The target was the 30S ribosomal protein S24e from Candidatus Pacearchaeota, a component of the small ribosomal subunit.

Target sequence: MEIIEDKQNELLRRRELKIITDAGKNPSMEDAVRLIAEHFKADEENIVVKSIRGKFGRKTFLIVASIYTNKEDKEKTEIISKKKRDAVKKAAETTAAPKAEGEKKEETQ

The starting design, a 91-residue minibinder: GFSYMKSLSESEKVDEIIYYVRRLIRRRGYRGSKNYERAIRKARRKFRREPSMSAKSFIFSLVENFIEVADDPDKFDALIDLLQEMYKALQ

Modelled complex:
């Protein structure tokens, strides 16, 4: 594991991470949460993985994540993403068109 | 950067913070900008009522108000990134 960025966001009470894993396989969201929880000795419930991005032809993956101080601060801030997803879902329902399968919440924001 | 702000009075620091936040909102064309403006004015009123309040405390008050009104995570994150830069410059 290589830490590219590790900064404290005092305003949101969260630690913001950009890390590179060299595990050689694409990690799942659950794998990334577990990896971060173990390495930083944090509770999985306080971790949000925003994205996992690989490079074509490489064994490495860039994980963008946050570790909140507590679950309450996480839920307070992450509700903003939920509002966006709910608004998108509501707009889609008003079109009355058949929907493609797979409308899902955005990346681990 | 924002290092020049460290030498300002607390009232001047707050004026600068409000200026840059409003500038970001205008330049990005945020939908719901009235909600963000309301949040700014609420924090400014609290600051004016409490003369011993620091610019750092003003920033925390502003963040709380933005959490209440925000409905777009990208716009919220951009505002927080800006505020975090100014907060660090005031350390």
């Amino acid at each position: 594991m290589e830490i590219i960025e590790d900064k404290q966001n005092e305003l949101l009470r969260r630690r913001e991470l950009k890390i590179i894993t060299d595990a050689g396989k694409n990690p799942s969201m659950e794998d990334a949460v577990r990896l971060i929880a173990e390495h930083f000795k944090a509770d999985e419930e306080n971790i949000v993985v925003k994205s996992i991005r690989g490079k074509f032809g490489r064994k490495t993956f860039l994980i963008v994540a946050s570790i909140y101080t507590n679950k309450e601060d996480k839920e307070k801030t992450e509700i903003i993403s939920k509002k966006k997803r709910d608004a998108v879902k509501k707009a889609a329902e008003t079109t009355a068109a058949p929907k493609a399968e797979g409308e899902k919440k955005e990346e681990t924001q | 950067g924002f290092s020049y702000m460290k030498s300002l009075s607390e009232s001047e620091k707050v004026d600068e913070i409000i200026y840059y936040v409003r500038r970001l909102i205008r330049r990005r064309g945020y939908r719901g900008s009235k909600n963000y403006e309301r949040a700014i004015r609420k924090a400014r009123r609290k600051f004016r009522r409490e003369p011993s309040m620091s610019a750092k405390s003003f920033i925390f008050s502003l963040v709380e108000n933005f959490i209440e009104v925000a409905d777009d995570p990208d716009k919220f994150d951009a505002l927080i990134d800006l505020l975090q830069e100014m907060y660090k410059a005031l350390q």

The site on the target combined a loop carrying E10, L11 and L12, nearby strand residues such as N9 and K50, and a helical stretch from K76 to K84. The binder met it with helices 4 and 5 and their connecting loop. All structures and binding outcomes here are computed predictions, not measurements.

## Candidate 1: I80E

The predicted grip of the I80E variant loosened sharply. In binder helix 5, I80 had rested against target L12. Glutamate kept that contact and hydrogen-bonded to target N9, but sat near the negative target E16. The binder shifted and lost its salt bridges to target K50 and K84, probably because an acid suited neither the leucine nor the neighboring charge.

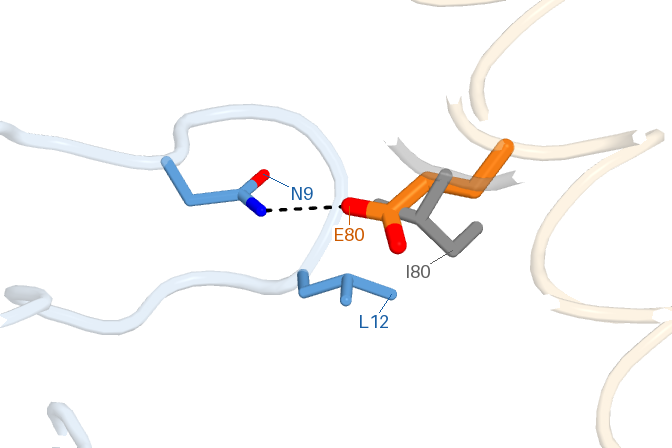
I80E near target N9 and L12, with the old side chain gray, the new one orange and target residues blue. The close-ups each come from a single predicted structure, whose polar contacts are dashed; a bond that most other predictions lack is treated as absent in the text.

## Candidate 2: F76Y+D77R

When F76Y+D77R was modeled, the complex was strongly destabilized. Binder F76, in helix 5, had spanned target L12 and I80, whereas tyrosine found no steady partner. Binder D77 had paired with target K50; arginine paired with target E16 instead, close to the positive target K7 and R14. The pose moved, and either substitution could have been responsible.

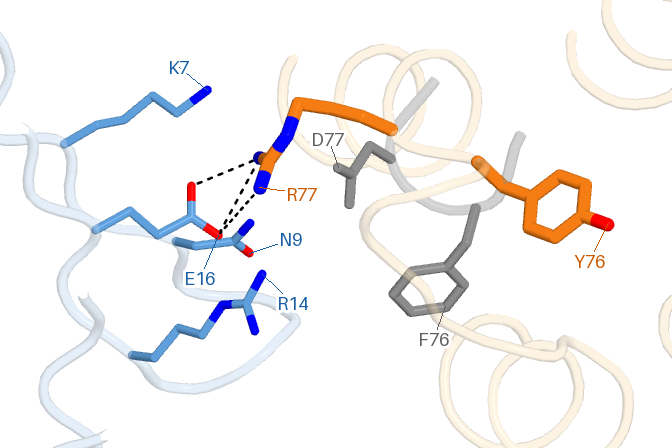
F76Y+D77R near target K7, N9, R14 and E16, with the old binder laid onto the new pose.

## Candidate 3: P73E

Given P73E, the variant was expected to fall short of the working design in binding. Early in binder helix 5, proline had nestled against target I80, S81 and K84. Glutamate offered only a hydrogen bond to target S81, and binder D72 lost its salt bridge to target K84. The polar contact apparently could not replace the ring's packing.

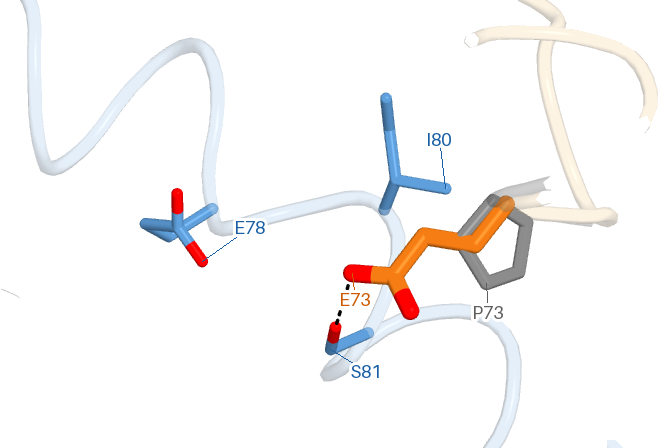
P73E near target E78, I80 and S81, with the old binder laid onto the new pose.

## Candidate 4: E68R+L83H

Once E68R+L83H was introduced, the predicted interaction weakened greatly. Binder E68 (helix 4) and L83 (helix 5) had only grazed target K83 and L11, respectively. The variant could not be placed reliably, and those faint contacts did not explain the loss.

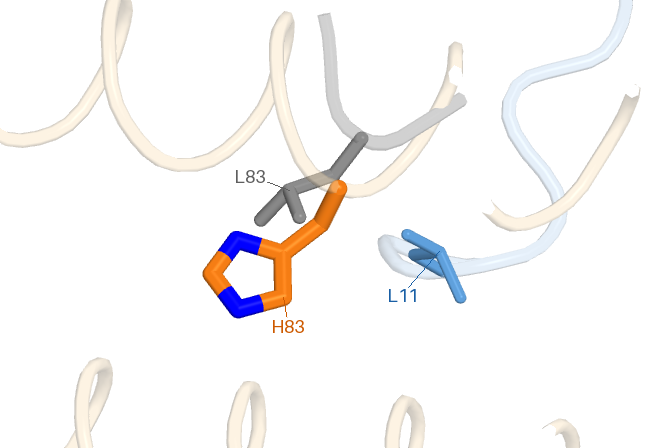
L83H beside target L11.

## Candidate 5: Y87F+K88R

Predicted affinity following Y87F+K88R turned out higher. In binder helix 5, phenylalanine preserved tyrosine's packing against target E10 and L11. Binder K88 had hardly reached the target, but arginine formed a salt bridge with target E10 and a hydrogen bond to the backbone of target Q8. These bonds plausibly helped, although neither substitution was tested alone. Both entered the working design.

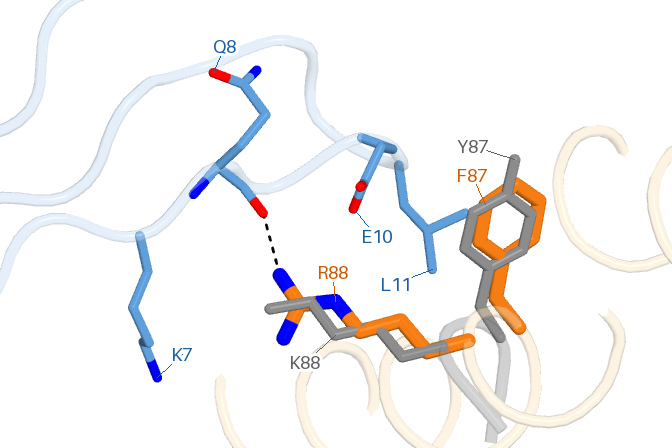
Y87F+K88R with target K7, Q8, E10 and L11.

## Candidate 6: E68L+F76P

The modeled grip of the E68L+F76P variant loosened drastically. In the working design, binder E68 had a backbone hydrogen bond with target K83, and binder F76 lay against target L12 and I80. No dependable pose emerged afterward. Proline removed the aromatic ring and may have distorted helix 5, though its effect was not isolated.

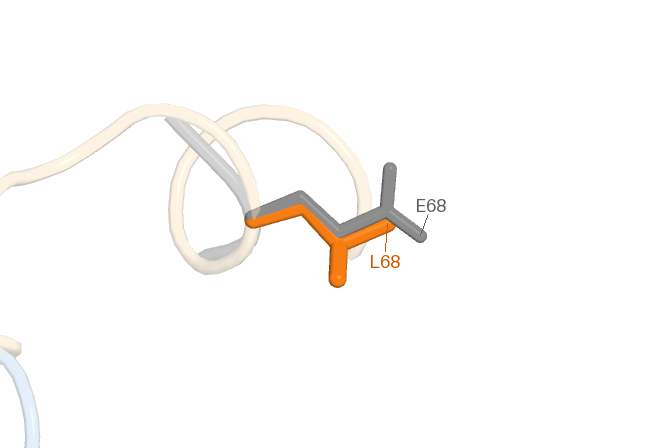
E68L, with the variant laid onto the earlier pose and no target residue close enough to draw.

## Candidate 7: I67R

When I67R was modeled, the complex was stabilized. Like isoleucine, this helix 4 arginine leaned on target K76, and it added a hydrogen bond to target T77. A long side chain with a polar tip can do both jobs, which seemingly outweighed the nearness of two positive charges. I67R was carried forward.

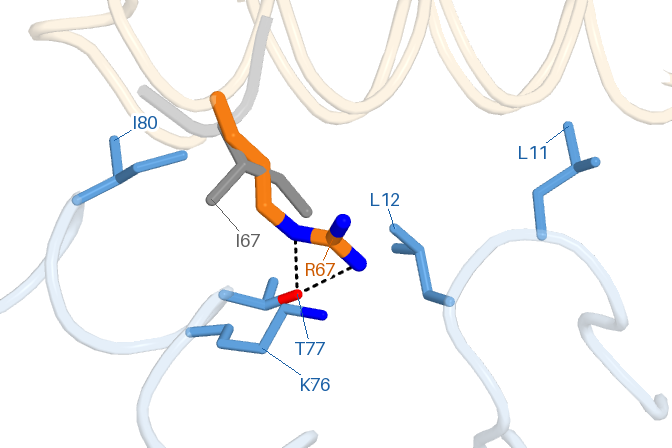
I67R among target L11, L12, K76, T77 and I80.

## Candidate 8: E16A+I80V

Given E16A+I80V, the variant was expected to surpass the working design in binding. Binder position 16, in helix 2, had no steady target contact before or after. At binder position 80, valine touched both target L11 and L12, where isoleucine had engaged only L12. The smaller hydrophobic group may have fitted better, but the credit could not be divided. Both substitutions were kept.

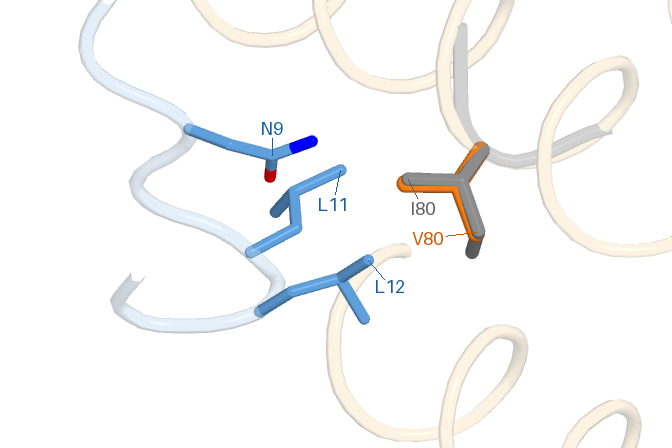
I80V with target N9, L11 and L12.

## Candidate 9: D71E

Once D71E was introduced, the predicted interaction persisted essentially unaltered. Either acid at this binder loop position merely brushed target I80 and K84, so the extra length apparently reached nothing useful. The working design kept D71.

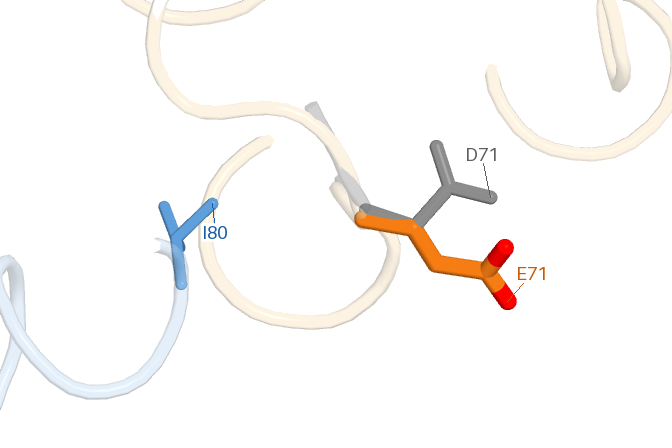
D71E near target I80.

## Candidate 10: E68Q+D71A

Computed affinity following E68Q+D71A was about the same. Before and after, binder position 68 skimmed target K83, and position 71 skimmed target I80 and K84. These peripheral negative charges seemed dispensable, and neither substitution was adopted.

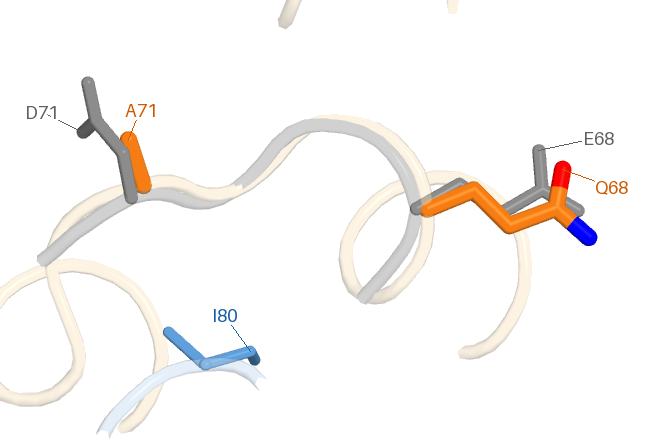
E68Q+D71A near target I80.

## Candidate 11: V63E+L83M

The predicted grip of the V63E+L83M variant loosened markedly. Binder V63, in helix 4, had pressed against target L11, but glutamate scarcely met it, and binder F87 lost its contact with that leucine too. Methionine at binder position 83 remained as marginal as leucine. Placing a charge beside the hydrophobic loop was the likelier cause, though it was not tested separately.

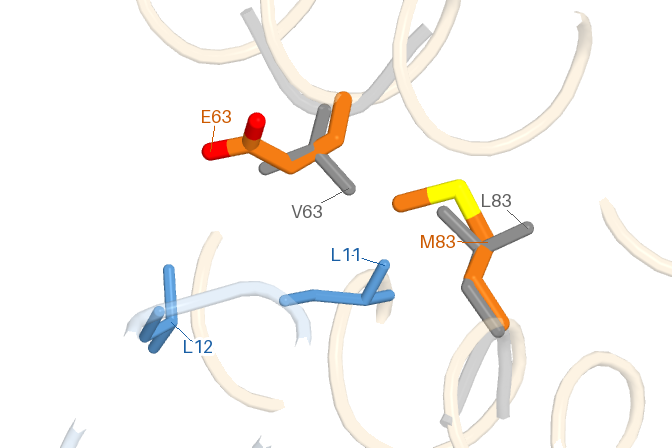
V63E+L83M around target L11 and L12.

## Candidate 12: F76E

When F76E was modeled, the complex was severely destabilized. The binder's phenylalanine had linked target L12 in the loop with target I80 in the helix, and with glutamate no trustworthy pose remained. This single substitution suggested that the position needed a large nonpolar group, consistent with the losses in the tyrosine and proline candidates.

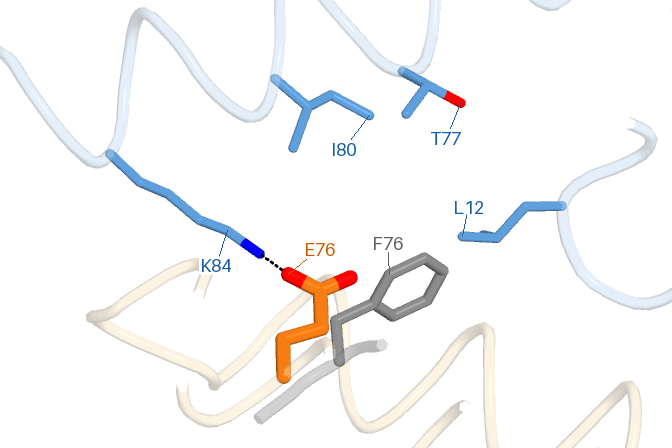
F76E with target L12, T77, I80 and K84.

## Candidate 13: F60M+D71E

Given F60M+D71E, the variant was expected to roughly equal the working design in binding. In binder helix 4, methionine gave up most of F60's contact with target L11, while binder E71 again stayed at the fringe. The ring at position 60 therefore appeared nonessential. Neither substitution was retained.

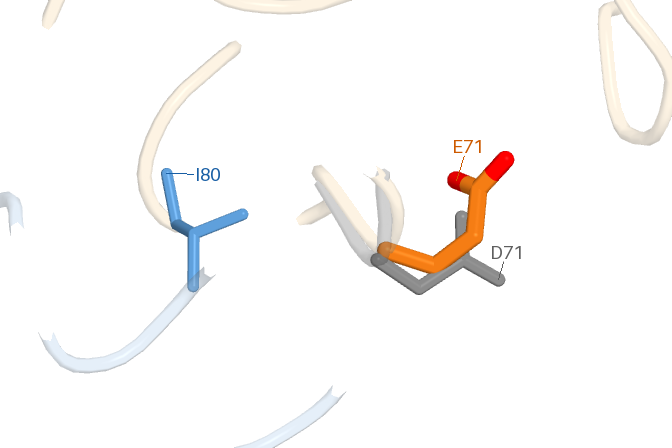
D71E beside target I80.

## Candidate 14: R67G+Q84H

Once R67G+Q84H was introduced, the modeled interaction weakened greatly. Glycine removed the binder side chain that had engaged target K76 and T77. Binder Q84, in helix 5, had lain against target N9 and L11, hydrogen-bonding to target E10 and to the backbone of E10 and L11. Histidine might not reproduce that geometry, but the pose was too uncertain to tell, and both substitutions could have hurt.

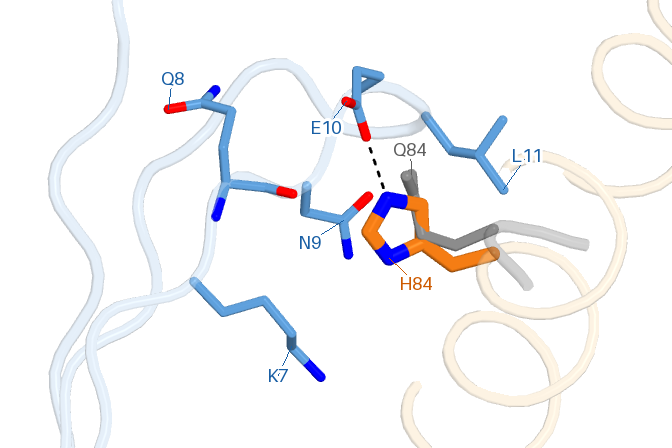
Q84H alongside target K7, Q8, N9, E10 and L11.

## Candidate 15: A70R+F87H

Predicted affinity following A70R+F87H turned out far lower. In the binder loop, A70 had touched target I80; arginine kept that contact and hydrogen-bonded to the backbone of target K76, T77 and I79. Binder H87 still covered target E10 and L11. However, the pose shifted, separating binder P73 from target K84 and binder F76 from target I80. The new bonds may have cost more valuable packing, and the more polar ring may also have contributed.

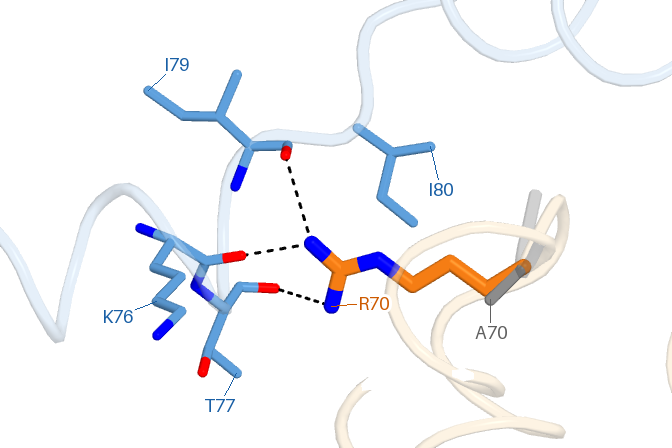
A70R near target K76, T77, I79 and I80, with the old binder laid onto the new pose.

## Candidate 16: F60M+D77H

The computed grip of the F60M+D77H variant loosened sharply. Binder D77 had formed salt bridges with target R14 and K50, whereas histidine managed only a hydrogen bond to R14. Binder M60 again made scant contact with target L11. Because F60M had been tolerated in candidate 13, the missing negative charge was the probable cause.

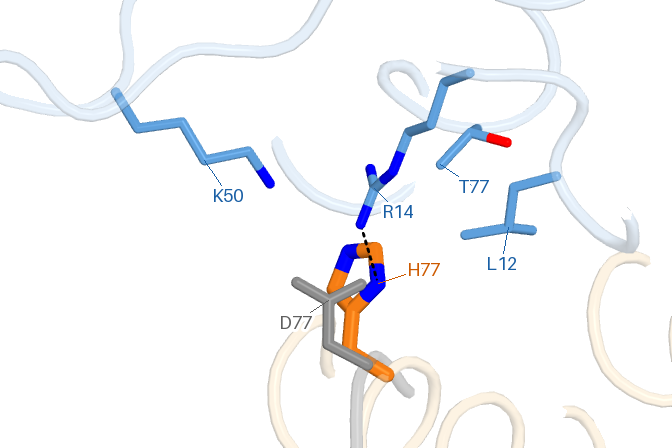
D77H with target L12, R14, K50 and T77.

## Candidate 17: R28F+D72T

When R28F+D72T was modeled, the complex was greatly destabilized. Binder position 28, in helix 2, had no steady target contact in either form. In the binder loop, D72 had lightly touched target I80 and K84, and threonine grazed only I80. These small contact changes did not account for the result.

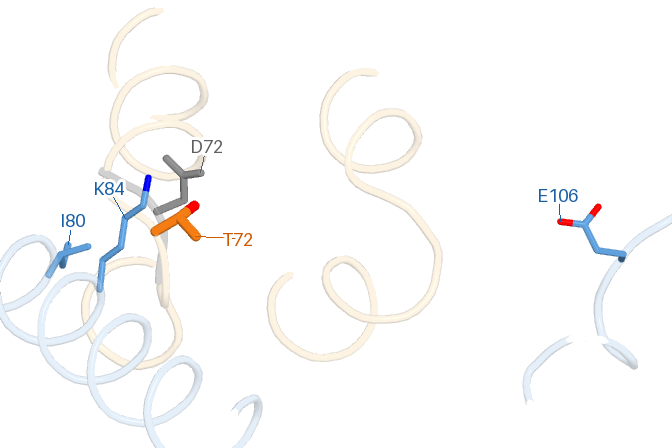
D72T with target I80, K84 and E106.

## Candidate 18: V63P+R67K

Given V63P+R67K, the variant was expected to fall far short of the working design in binding. Binder V63 had contacted target L11, and binder R67 had engaged target K76 and T77, but the variant had no reliable placement. Proline may have disrupted helix 4, and lysine may not have matched arginine's hydrogen bonding; the two effects were not separated.

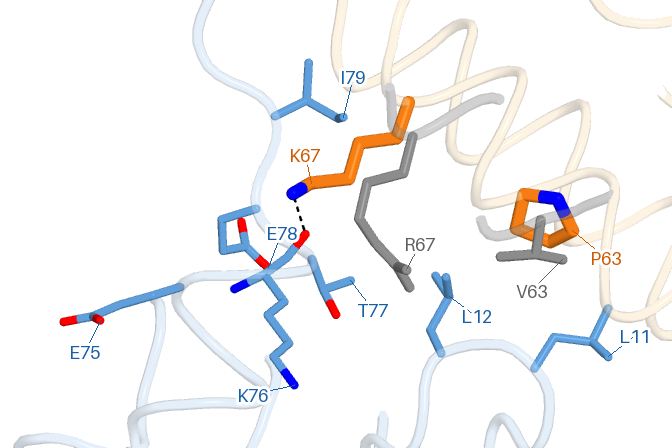
V63P+R67K with target L11, L12 and E75 through I79.

## The final design and what the target favored

The best design was candidate 8, which carried E16A+I67R+I80V+Y87F+K88R and was predicted to bind far better than the start, with a confidently modeled interface.

Final sequence: GFSYMKSLSESEKVDAIIYYVRRLIRRRGYRGSKNYERAIRKARRKFRREPSMSAKSFIFSLVENFREVADDPDKFDALVDLLQEMFRALQ

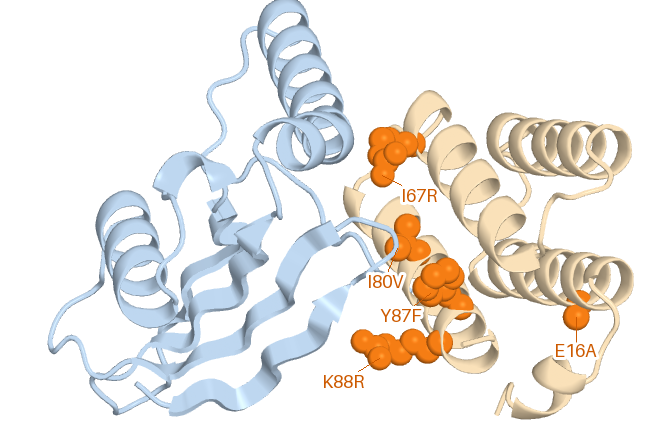
The final complex, with the target pale blue, the binder pale orange and side chains that differ from the start as orange spheres.

The predictions favored a nonpolar center. Binder I59, F60, V63, V80 and F87 surrounded target L11, with methionine tolerated at position 60. Binder F76 joined target L12 to target I80, and the compact binder residues A70 and P73 fitted against the target helix.

Around that center, they favored specific polar partners on the binder: an acid at 77 for target R14 and K50, glutamine at 84 for the target loop's backbone, arginine at 67 for target T77, and arginine at 88 for target Q8 and E10. Binder positions 68 and 71 accepted mild changes without benefit.

The predictions argued against acids at binder positions 73, 76 and 80, and probably 63. Less directly, since the evidence came from paired substitutions, they also discouraged removing the charge at 77, putting proline at 63 or 76, and gaining hydrogen bonds at the expense of central packing.